# Nanobody edits against a bacterial thioredoxin-dependent peroxiredoxin

Target peroxiredoxin: MLQIGDQAPDFTLRTTTGATFRLAEQRGQRAIVLYFYPKDDTPGCTAEACSFRDQYEDFQDLGAEVIGVSSDSEASHQKFTQKHRLPFPLLADEGGKVRKLYEVPRSLLGILPGRVTFVIDKQGVIQYIFNSMQRATDHVSKAKEVLAGLAR

Starting nanobody, numbered sequentially: QVQLQESGGGLVQPGGSLRLSCAASGFDSRYPHMSWVRQAPGEGREWVSSINRRGGFTYYADSVKGRFTIARDNVKNTLYLLMDSLKSDDTAVYYCARTWNAYLPDEDDYWGQGTQVTVSS

The predicted pose of the binder on its target:
């Protein structure tokens, strides 16, 4: 089970623009707020994404990129991104392989994929894990608080 | 009002260098990035590079990584693209944009008029 202090497992996925995102390439460059969410364009996921959007410059100022992951298709991600003007990448984890790699639990009696946020530092080490389905926007405030502590 | 004006395009030989500038004015917090996007004749727009508002984060398309450098001067409100090791397939109209997404240019972004870069022997 992934814990604080573990090296974040590497993966490669495509963004909505067709560009390749590889987690290991971010090491030495920036911290990553990697958040897994259940499904595009649902109320909780929209609130979470819009809260990340509204605070996006704060994350950049703290040296972090924000990366969203769901099992929705690239086309769904493009639509969700454009509808809400999300400034950060969404990664298409079709089939849920990266979600399983990160051991993201299911929620709502196993019906929905879970909502979990990982804060990963510049060395690729997991510094925080927040798992909450109901407190969608708390993922944003807690990630920002953790990053501020890492920056000193 | 956001306004963008590119300059610095021209004709250059392969292997050469060029610096594009974009004079920017106005502010819209919904658009946290400045971007360079290019369009070759008969092709769609291709994202090239982006930089965040404060300049701390830079992003590059794989096709230009290691050859192009994006920079900004927030005192002069000017965005730059330093292009080195130019190749013929870098020939395009280069647009400055103020964008809400770092990787996905959108027609609702703010766009300049473009500046032509031609790389030919």
């Amino acid at each position: 089970m992934l814990q604080i202090g573990d090296q974040a497992p590497d993966f490669t996925l495509r963004t909505t623009t067709g560009a390749t995102f590889r987690l290991a390439e971010q090491r030495g460059q920036r911290a990553i707020v990697l958040y897994f969410y259940p499904k595009d364009d649902t109320p909780g996921c929209t609130a979470e994404a819009c809260s990340f959007r509204d605070q996006y410059e704060d994350f950049q100022d703290l040296g972090a990129e924000v990366i969203g992951v769901s099992s929705d298709s690239e086309a769904s991600h493009q639509k969700f991104t454009q509808k809400h003007r999300l400034p950060f990448p969404l990664l298409a984890d079709e089939g849920g392989k990266v979600r399983k790699l990160y051991e993201v639990p299911r929620s709502l009696l196993g019906i929905l994929p879970g909502r979990v946020t990982f804060v990963i530092d510049k060395q690729g080490v997991i510094q925080y894990i927040f798992n909450s389905m109901q407190r969608a926007t708390d993922h944003v405030s807690k990630a920002k608080e953790v990053l501020a502590g890492l920056a000193r | 009002q956001v306004q963008l004006q590119e300059s610095g395009g021209g004709l250059v030989q392969p292997g050469g260098s060029l610096r594009l500038s974009c004079a920017a004015s106005g502010f819209d917090s919904r658009y946290p990035h400045m971007s360079w996007v290019r369009q070759a004749p008969g092709e769609g727009r291709e994202w090239v590079s982006s930089i965040n508002r404060r300049g701390g984060f830079t992003y590059y398309a794989d096709s230009v990584k290691g050859r192009f450098t994006i920079a900004r001067d927030n005192v002069k409100n000017t965005l730059y693209l330093l292009m080195d090791s130019l190749k013929s397939d870098d020939t395009a109209v280069y647009y400055c944009a103020r964008t809400w997404n770092a990787y996905l240019p959108d027609e609702d972004d703010y766009w300049g008029q473009g500046t032509q870069v031609t790389v030919s022997s």

All structures and binding effects here were predicted, and experiments might show something different.

## The CDR loops around target Glu57 and Arg85

The first candidate changed proline 32 to arginine in the binder's CDR1, and predicted binding was essentially unchanged. Pro32 rested against target Glu57. Arginine kept that contact and added a salt bridge, with no net benefit, so the starting design stayed.

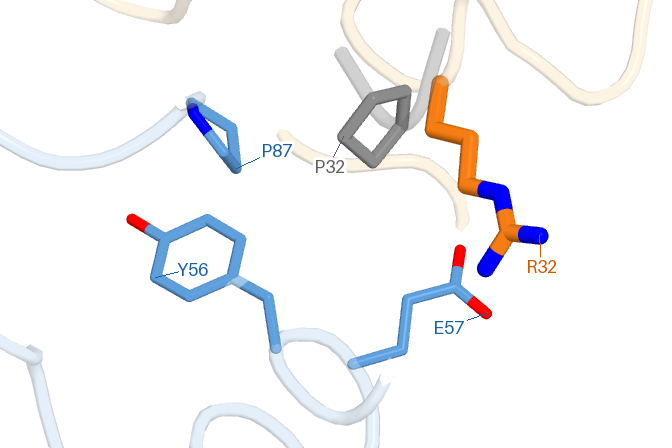
Proline 32 to arginine, with the old side chain gray, the new one orange, and target Tyr56, Glu57 and Pro87 blue. In every panel, a dashed line is a polar contact in that particular model; the text follows the consensus of the predictions, so the two can differ.

Changing proline 32 to phenylalanine sent computed binding far down. No reliable bound arrangement emerged, so contacts could not explain the loss. The bulky, rigid ring may have fitted poorly beside target Glu57, where flexible arginine could adapt.

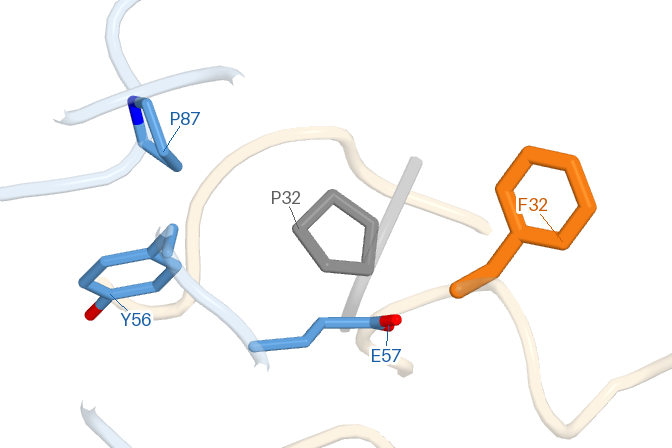
Proline 32 to phenylalanine, overlaid on the earlier pose, with target Tyr56, Glu57 and Pro87.

In CDR3, aspartate 108 to tryptophan left predicted binding about the same. A salt bridge with target Arg85 gave way to a glancing contact, suggesting that this charge pair contributed little.

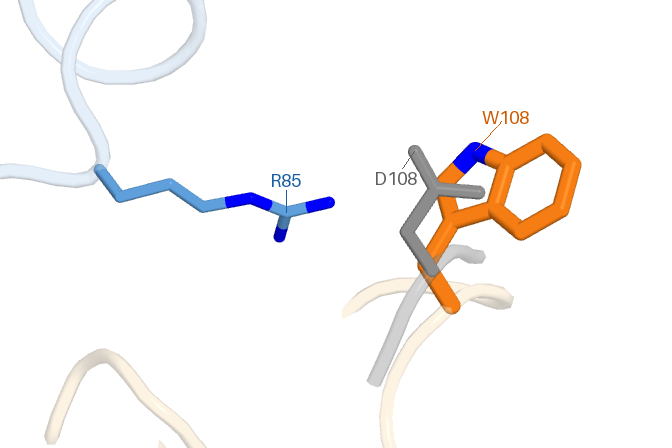
Aspartate 108 to tryptophan beside target Arg85.

Arginine 54 to glycine, in CDR2, also made little difference to computed binding. Arg54 had lain against target Asp61 and formed a salt bridge with it, while glycine made no lasting contact. Surface charge pairs often gain little over staying in water.

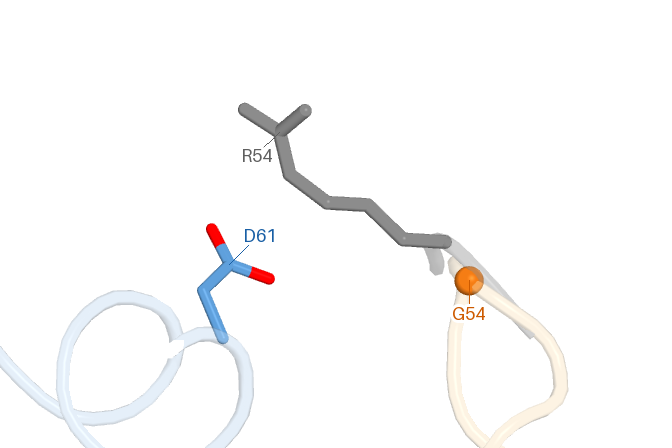
Arginine 54 to glycine beside target Asp61.

With tryptophan 100 to aspartate in CDR3, predicted binding held level. The indole had covered target Thr81, Gln82, Arg85 and Leu86. Aspartate reached only Arg85, but formed a salt bridge there, and binder Leu104 settled against target Gln78 and Thr81. These gains may have offset the lost ring.

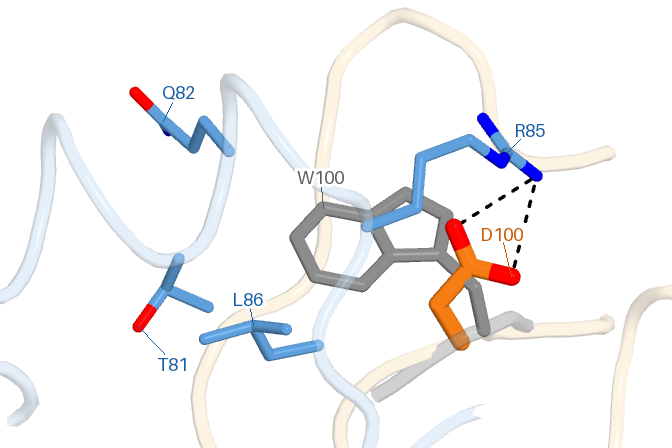
Tryptophan 100 to aspartate with target Thr81, Gln82, Arg85 and Leu86.

Next door, asparagine 101 to tryptophan was predicted to diminish binding. Tryptophan preserved the hydrogen bond to the backbone of target Leu86 and added contacts with Thr81, Gln82 and Arg85. However, binder Trp100 shifted off target Thr81, Gln82 and Leu86 toward Arg53 and Pro87, so the adjacent indoles probably competed for one surface.

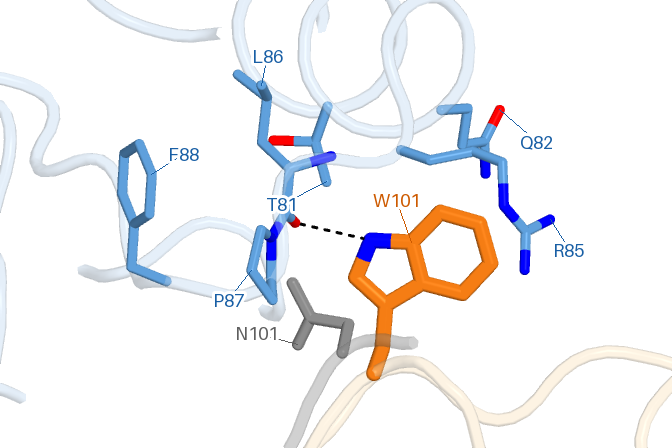
Asparagine 101 to tryptophan with target Thr81, Gln82 and Arg85 through Phe88.

## Ring contacts near target Pro89, Gly63 and Pro87

Tyrosine 103 to leucine, in CDR3, had no clear effect on predicted binding. The ring had leaned on target Pro89, whereas leucine met Thr15 and Thr17, and binder Leu104 picked up target Thr16 and Thr81. One set of nonpolar contacts apparently replaced another.

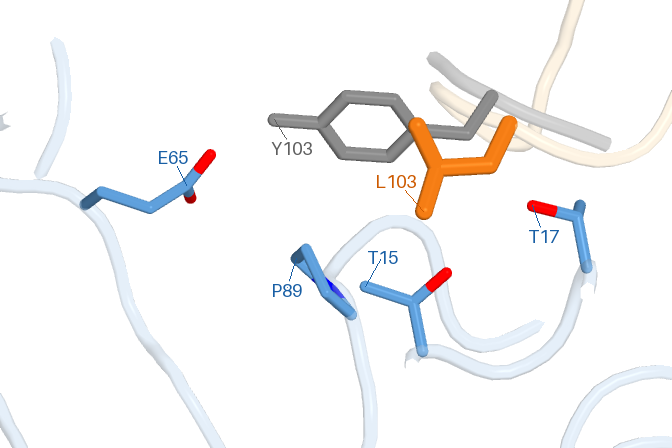
Tyrosine 103 to leucine with target Thr15, Thr17, Glu65 and Pro89.

In CDR2, phenylalanine 57 to tryptophan reduced predicted binding. Both rings lay across target Arg30, Gln60, Gly63, Ala64 and Glu65. Tryptophan added a hydrogen bond to the Gln60 backbone, but binder Tyr59 lost its hydrogen bond to target Glu65. The larger ring may have disturbed the surrounding fit.

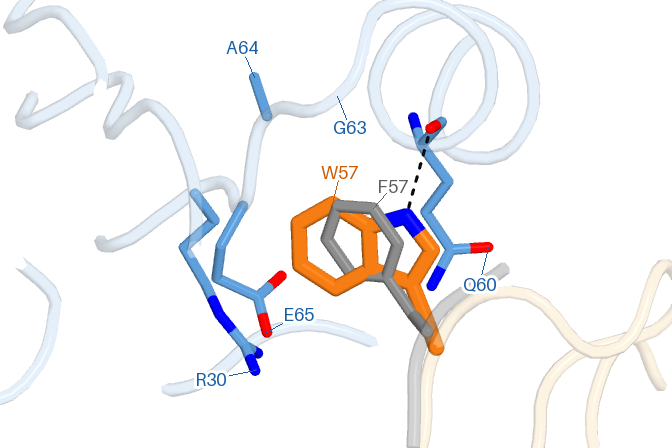
Phenylalanine 57 to tryptophan with target Arg30, Gln60 and Gly63 through Glu65.

Alanine 102 to proline, in CDR3, improved predicted binding and gave the best design so far. Alanine had only grazed target Pro87, while proline sat against it. That nonpolar contact, perhaps with a stiffer loop, seemed to outweigh the loss of hydrogen bonds from binder Tyr59 to target Glu65 and from binder Asn101 to the target Leu86 backbone.

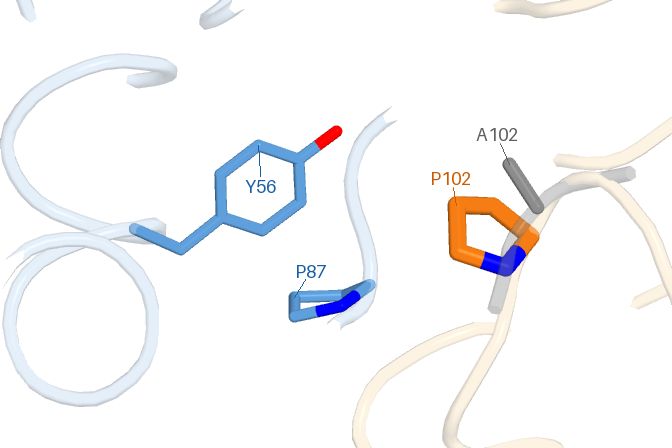
Alanine 102 to proline with target Tyr56 and Pro87.

On the Pro102 design, tryptophan 100 to tyrosine made computed binding go up, and this edit was carried forward too. Tyrosine gave up target Gln82 but stayed on Arg85 and Leu86. Binder Pro32 gained contact with target Tyr56 and Glu57, and binder His33 with target Pro87, so the smaller ring may have let CDR1 sit closer.

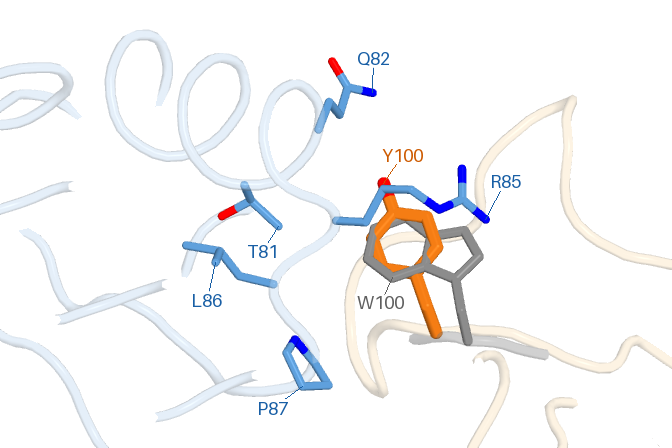
Tryptophan 100 to tyrosine with target Thr81, Gln82 and Arg85 through Pro87.

Phenylalanine 57 to tryptophan came up again, now alongside Tyr100 and Pro102, and predicted binding was weaker than for the best design so far. The indole again bonded to the target Gln60 backbone. This time binder Tyr31 and Tyr59 lost hydrogen bonds to target Arg85 and Tyr56, respectively, and binder His33 left target Pro87. In both backgrounds, extra bulk appeared to cost contacts elsewhere.

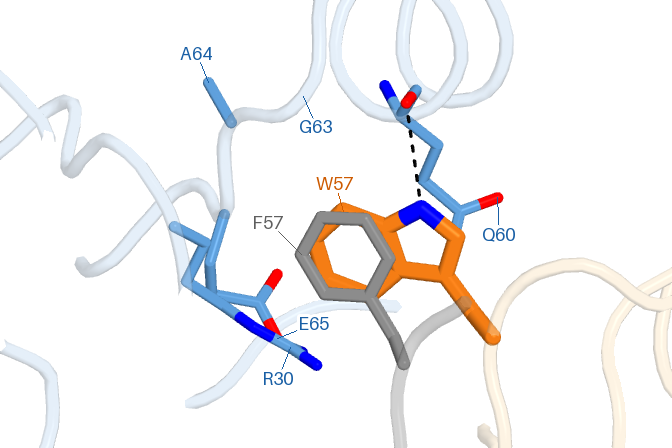
Phenylalanine 57 to tryptophan near target Arg30, Gln60, Gly63, Ala64 and Glu65.

## Polar and charged groups along CDR2 and CDR3

Aspartate 106 to alanine, in CDR3, left computed binding much as it was. The aspartate had only brushed target Gln82 and alanine made no consistent contact, so there was probably little to lose. Asp106 stayed.

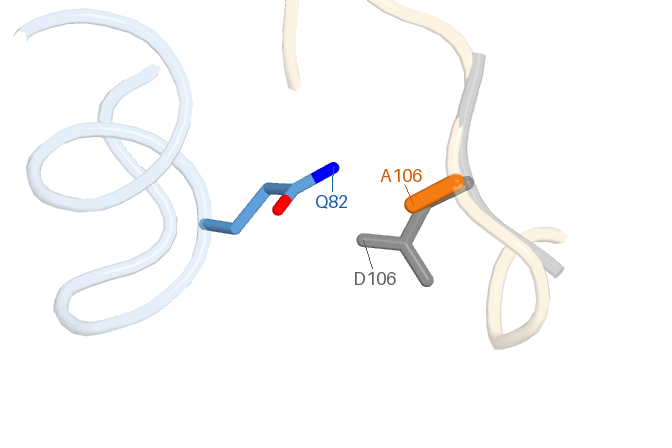
Aspartate 106 to alanine beside target Gln82.

After the edit of tyrosine 103 to asparagine, predicted binding was reduced. In the best design so far, the ring lay against target Thr15, Ala19 and Pro89. Asparagine kept the backbone hydrogen bond to target Thr17 and added a bond to Thr15, but lost that packing. A salt bridge from binder Lys65 to target Glu25 also disappeared. Since leucine had been tolerated earlier, nonpolar bulk seemed to matter more here than aromaticity.

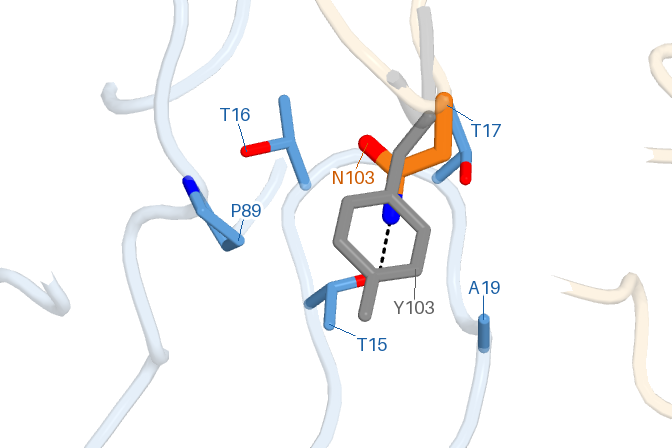
Tyrosine 103 to asparagine with target Thr15 through Thr17, Ala19 and Pro89.

Phenylalanine 57 to lysine made predicted binding much weaker. The ring's broad contact vanished, and a positive charge landed near target Arg30, where repulsion likely compounded the loss. CDR1 suffered too, as binder Tyr31 lost its bond to target Arg85 and binder Pro32 came away from target Tyr56 and Glu57.

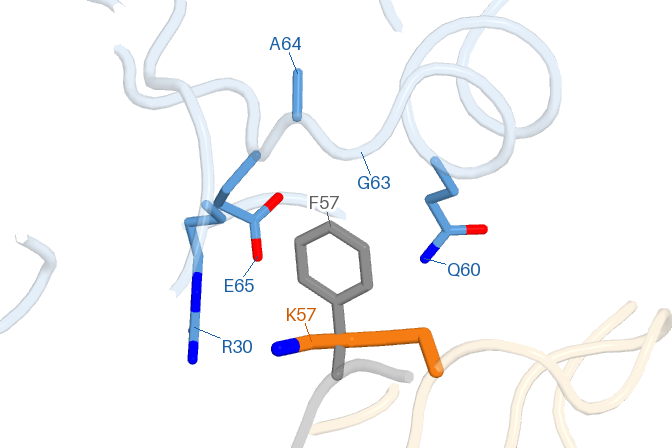
Phenylalanine 57 to lysine with target Arg30, Gln60 and Gly63 through Glu65.

With asparagine 101 to threonine, computed binding went down sharply. In the best design so far, Asn101 hydrogen bonded to the backbone of target Leu86 and Phe88. Threonine merely rested on target Pro87, and binder Tyr31 lost its bond to target Arg85. The shorter, branched side chain probably could not match the amide's reach and geometry.

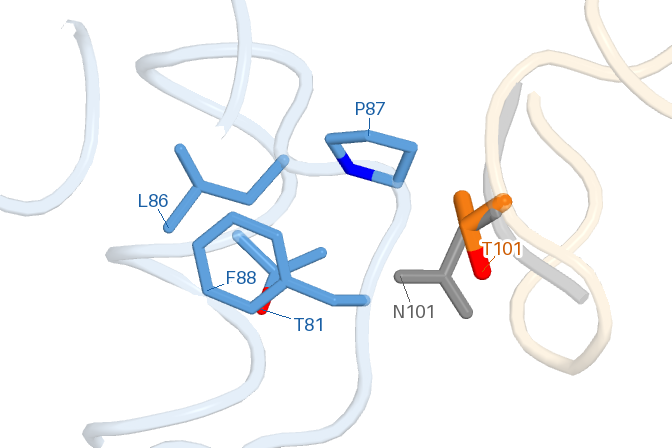
Asparagine 101 to threonine with target Thr81 and Leu86 through Phe88.

Arginine 53 to valine, in CDR2, was predicted to boost binding and was kept. Arginine had formed a salt bridge with target Glu57, whereas valine had no persistent partner. Binder Arg54 now lay against target Glu57 and Gln60, and binder His33 traded packing on target Pro87 for a hydrogen bond to its backbone. The benefit may have come from these neighbors, although binder Pro32 and Phe57 lost some contact and the cause remained uncertain.

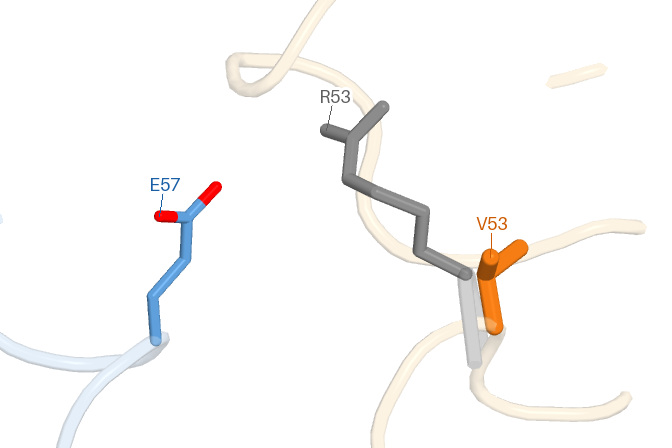
Arginine 53 to valine beside target Glu57.

On the Val53 design, aspartate 109 to tryptophan in CDR3 reduced predicted binding. Aspartate had only skimmed target Arg85, and tryptophan found no stable contact. Binder Tyr31 lost its hydrogen bond to that arginine, which suggested an indirect cost.

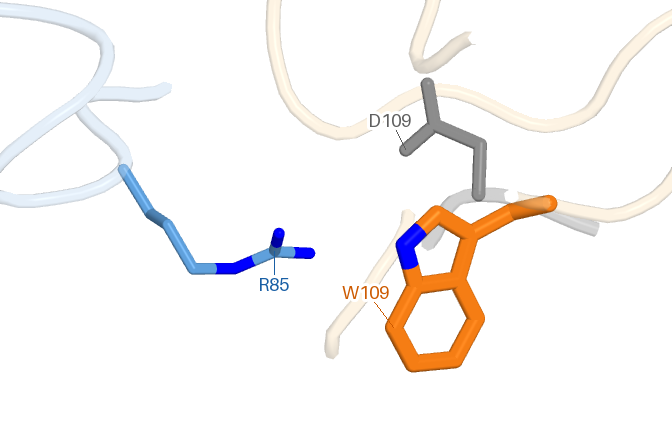
Aspartate 109 to tryptophan beside target Arg85.

## The whole interface

The best design overall combined alanine 102 to proline, tryptophan 100 to tyrosine and arginine 53 to valine. Its predicted binding was far stronger than that of the start, and its interface was modelled with confidence.

Final nanobody: QVQLQESGGGLVQPGGSLRLSCAASGFDSRYPHMSWVRQAPGEGREWVSSINVRGGFTYYADSVKGRFTIARDNVKNTLYLLMDSLKSDDTAVYYCARTYNPYLPDEDDYWGQGTQVTVSS

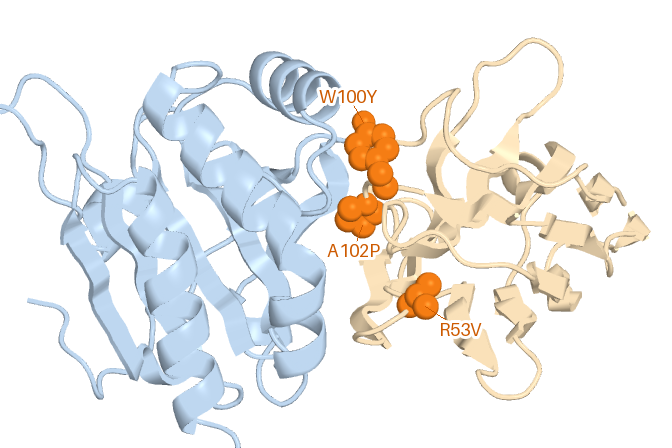
The final complex, with the target pale blue, the binder pale orange and side chains that differ from the start as orange spheres.

The predictions favored a close fit to the target loop from Arg85 to Pro89. On the binder, that meant tyrosine at 100 against target Arg85 and Leu86, asparagine at 101 to bond with the loop's backbone, and a sizeable nonpolar surface at 103 near target Thr15 and Pro89. Proline was preferred at 102, possibly for loop shape, since its contact with target Pro87 did not persist in the final model.

Elsewhere, the predictions favored phenylalanine at binder position 57, against target Arg30 and Gly63 through Glu65, and valine over arginine at 53. The bond from binder Tyr31 to target Arg85 was lost in several candidates with weaker predicted binding, although Tyr31 itself was never edited. Salt bridges from binder positions 32, 53, 54 and 108 offered no clear net benefit.

The substitutions to avoid, by these predictions, were above all phenylalanine at 32, lysine at 57 and threonine at 101, followed by asparagine at 103 and tryptophan at 57, 101 or 109.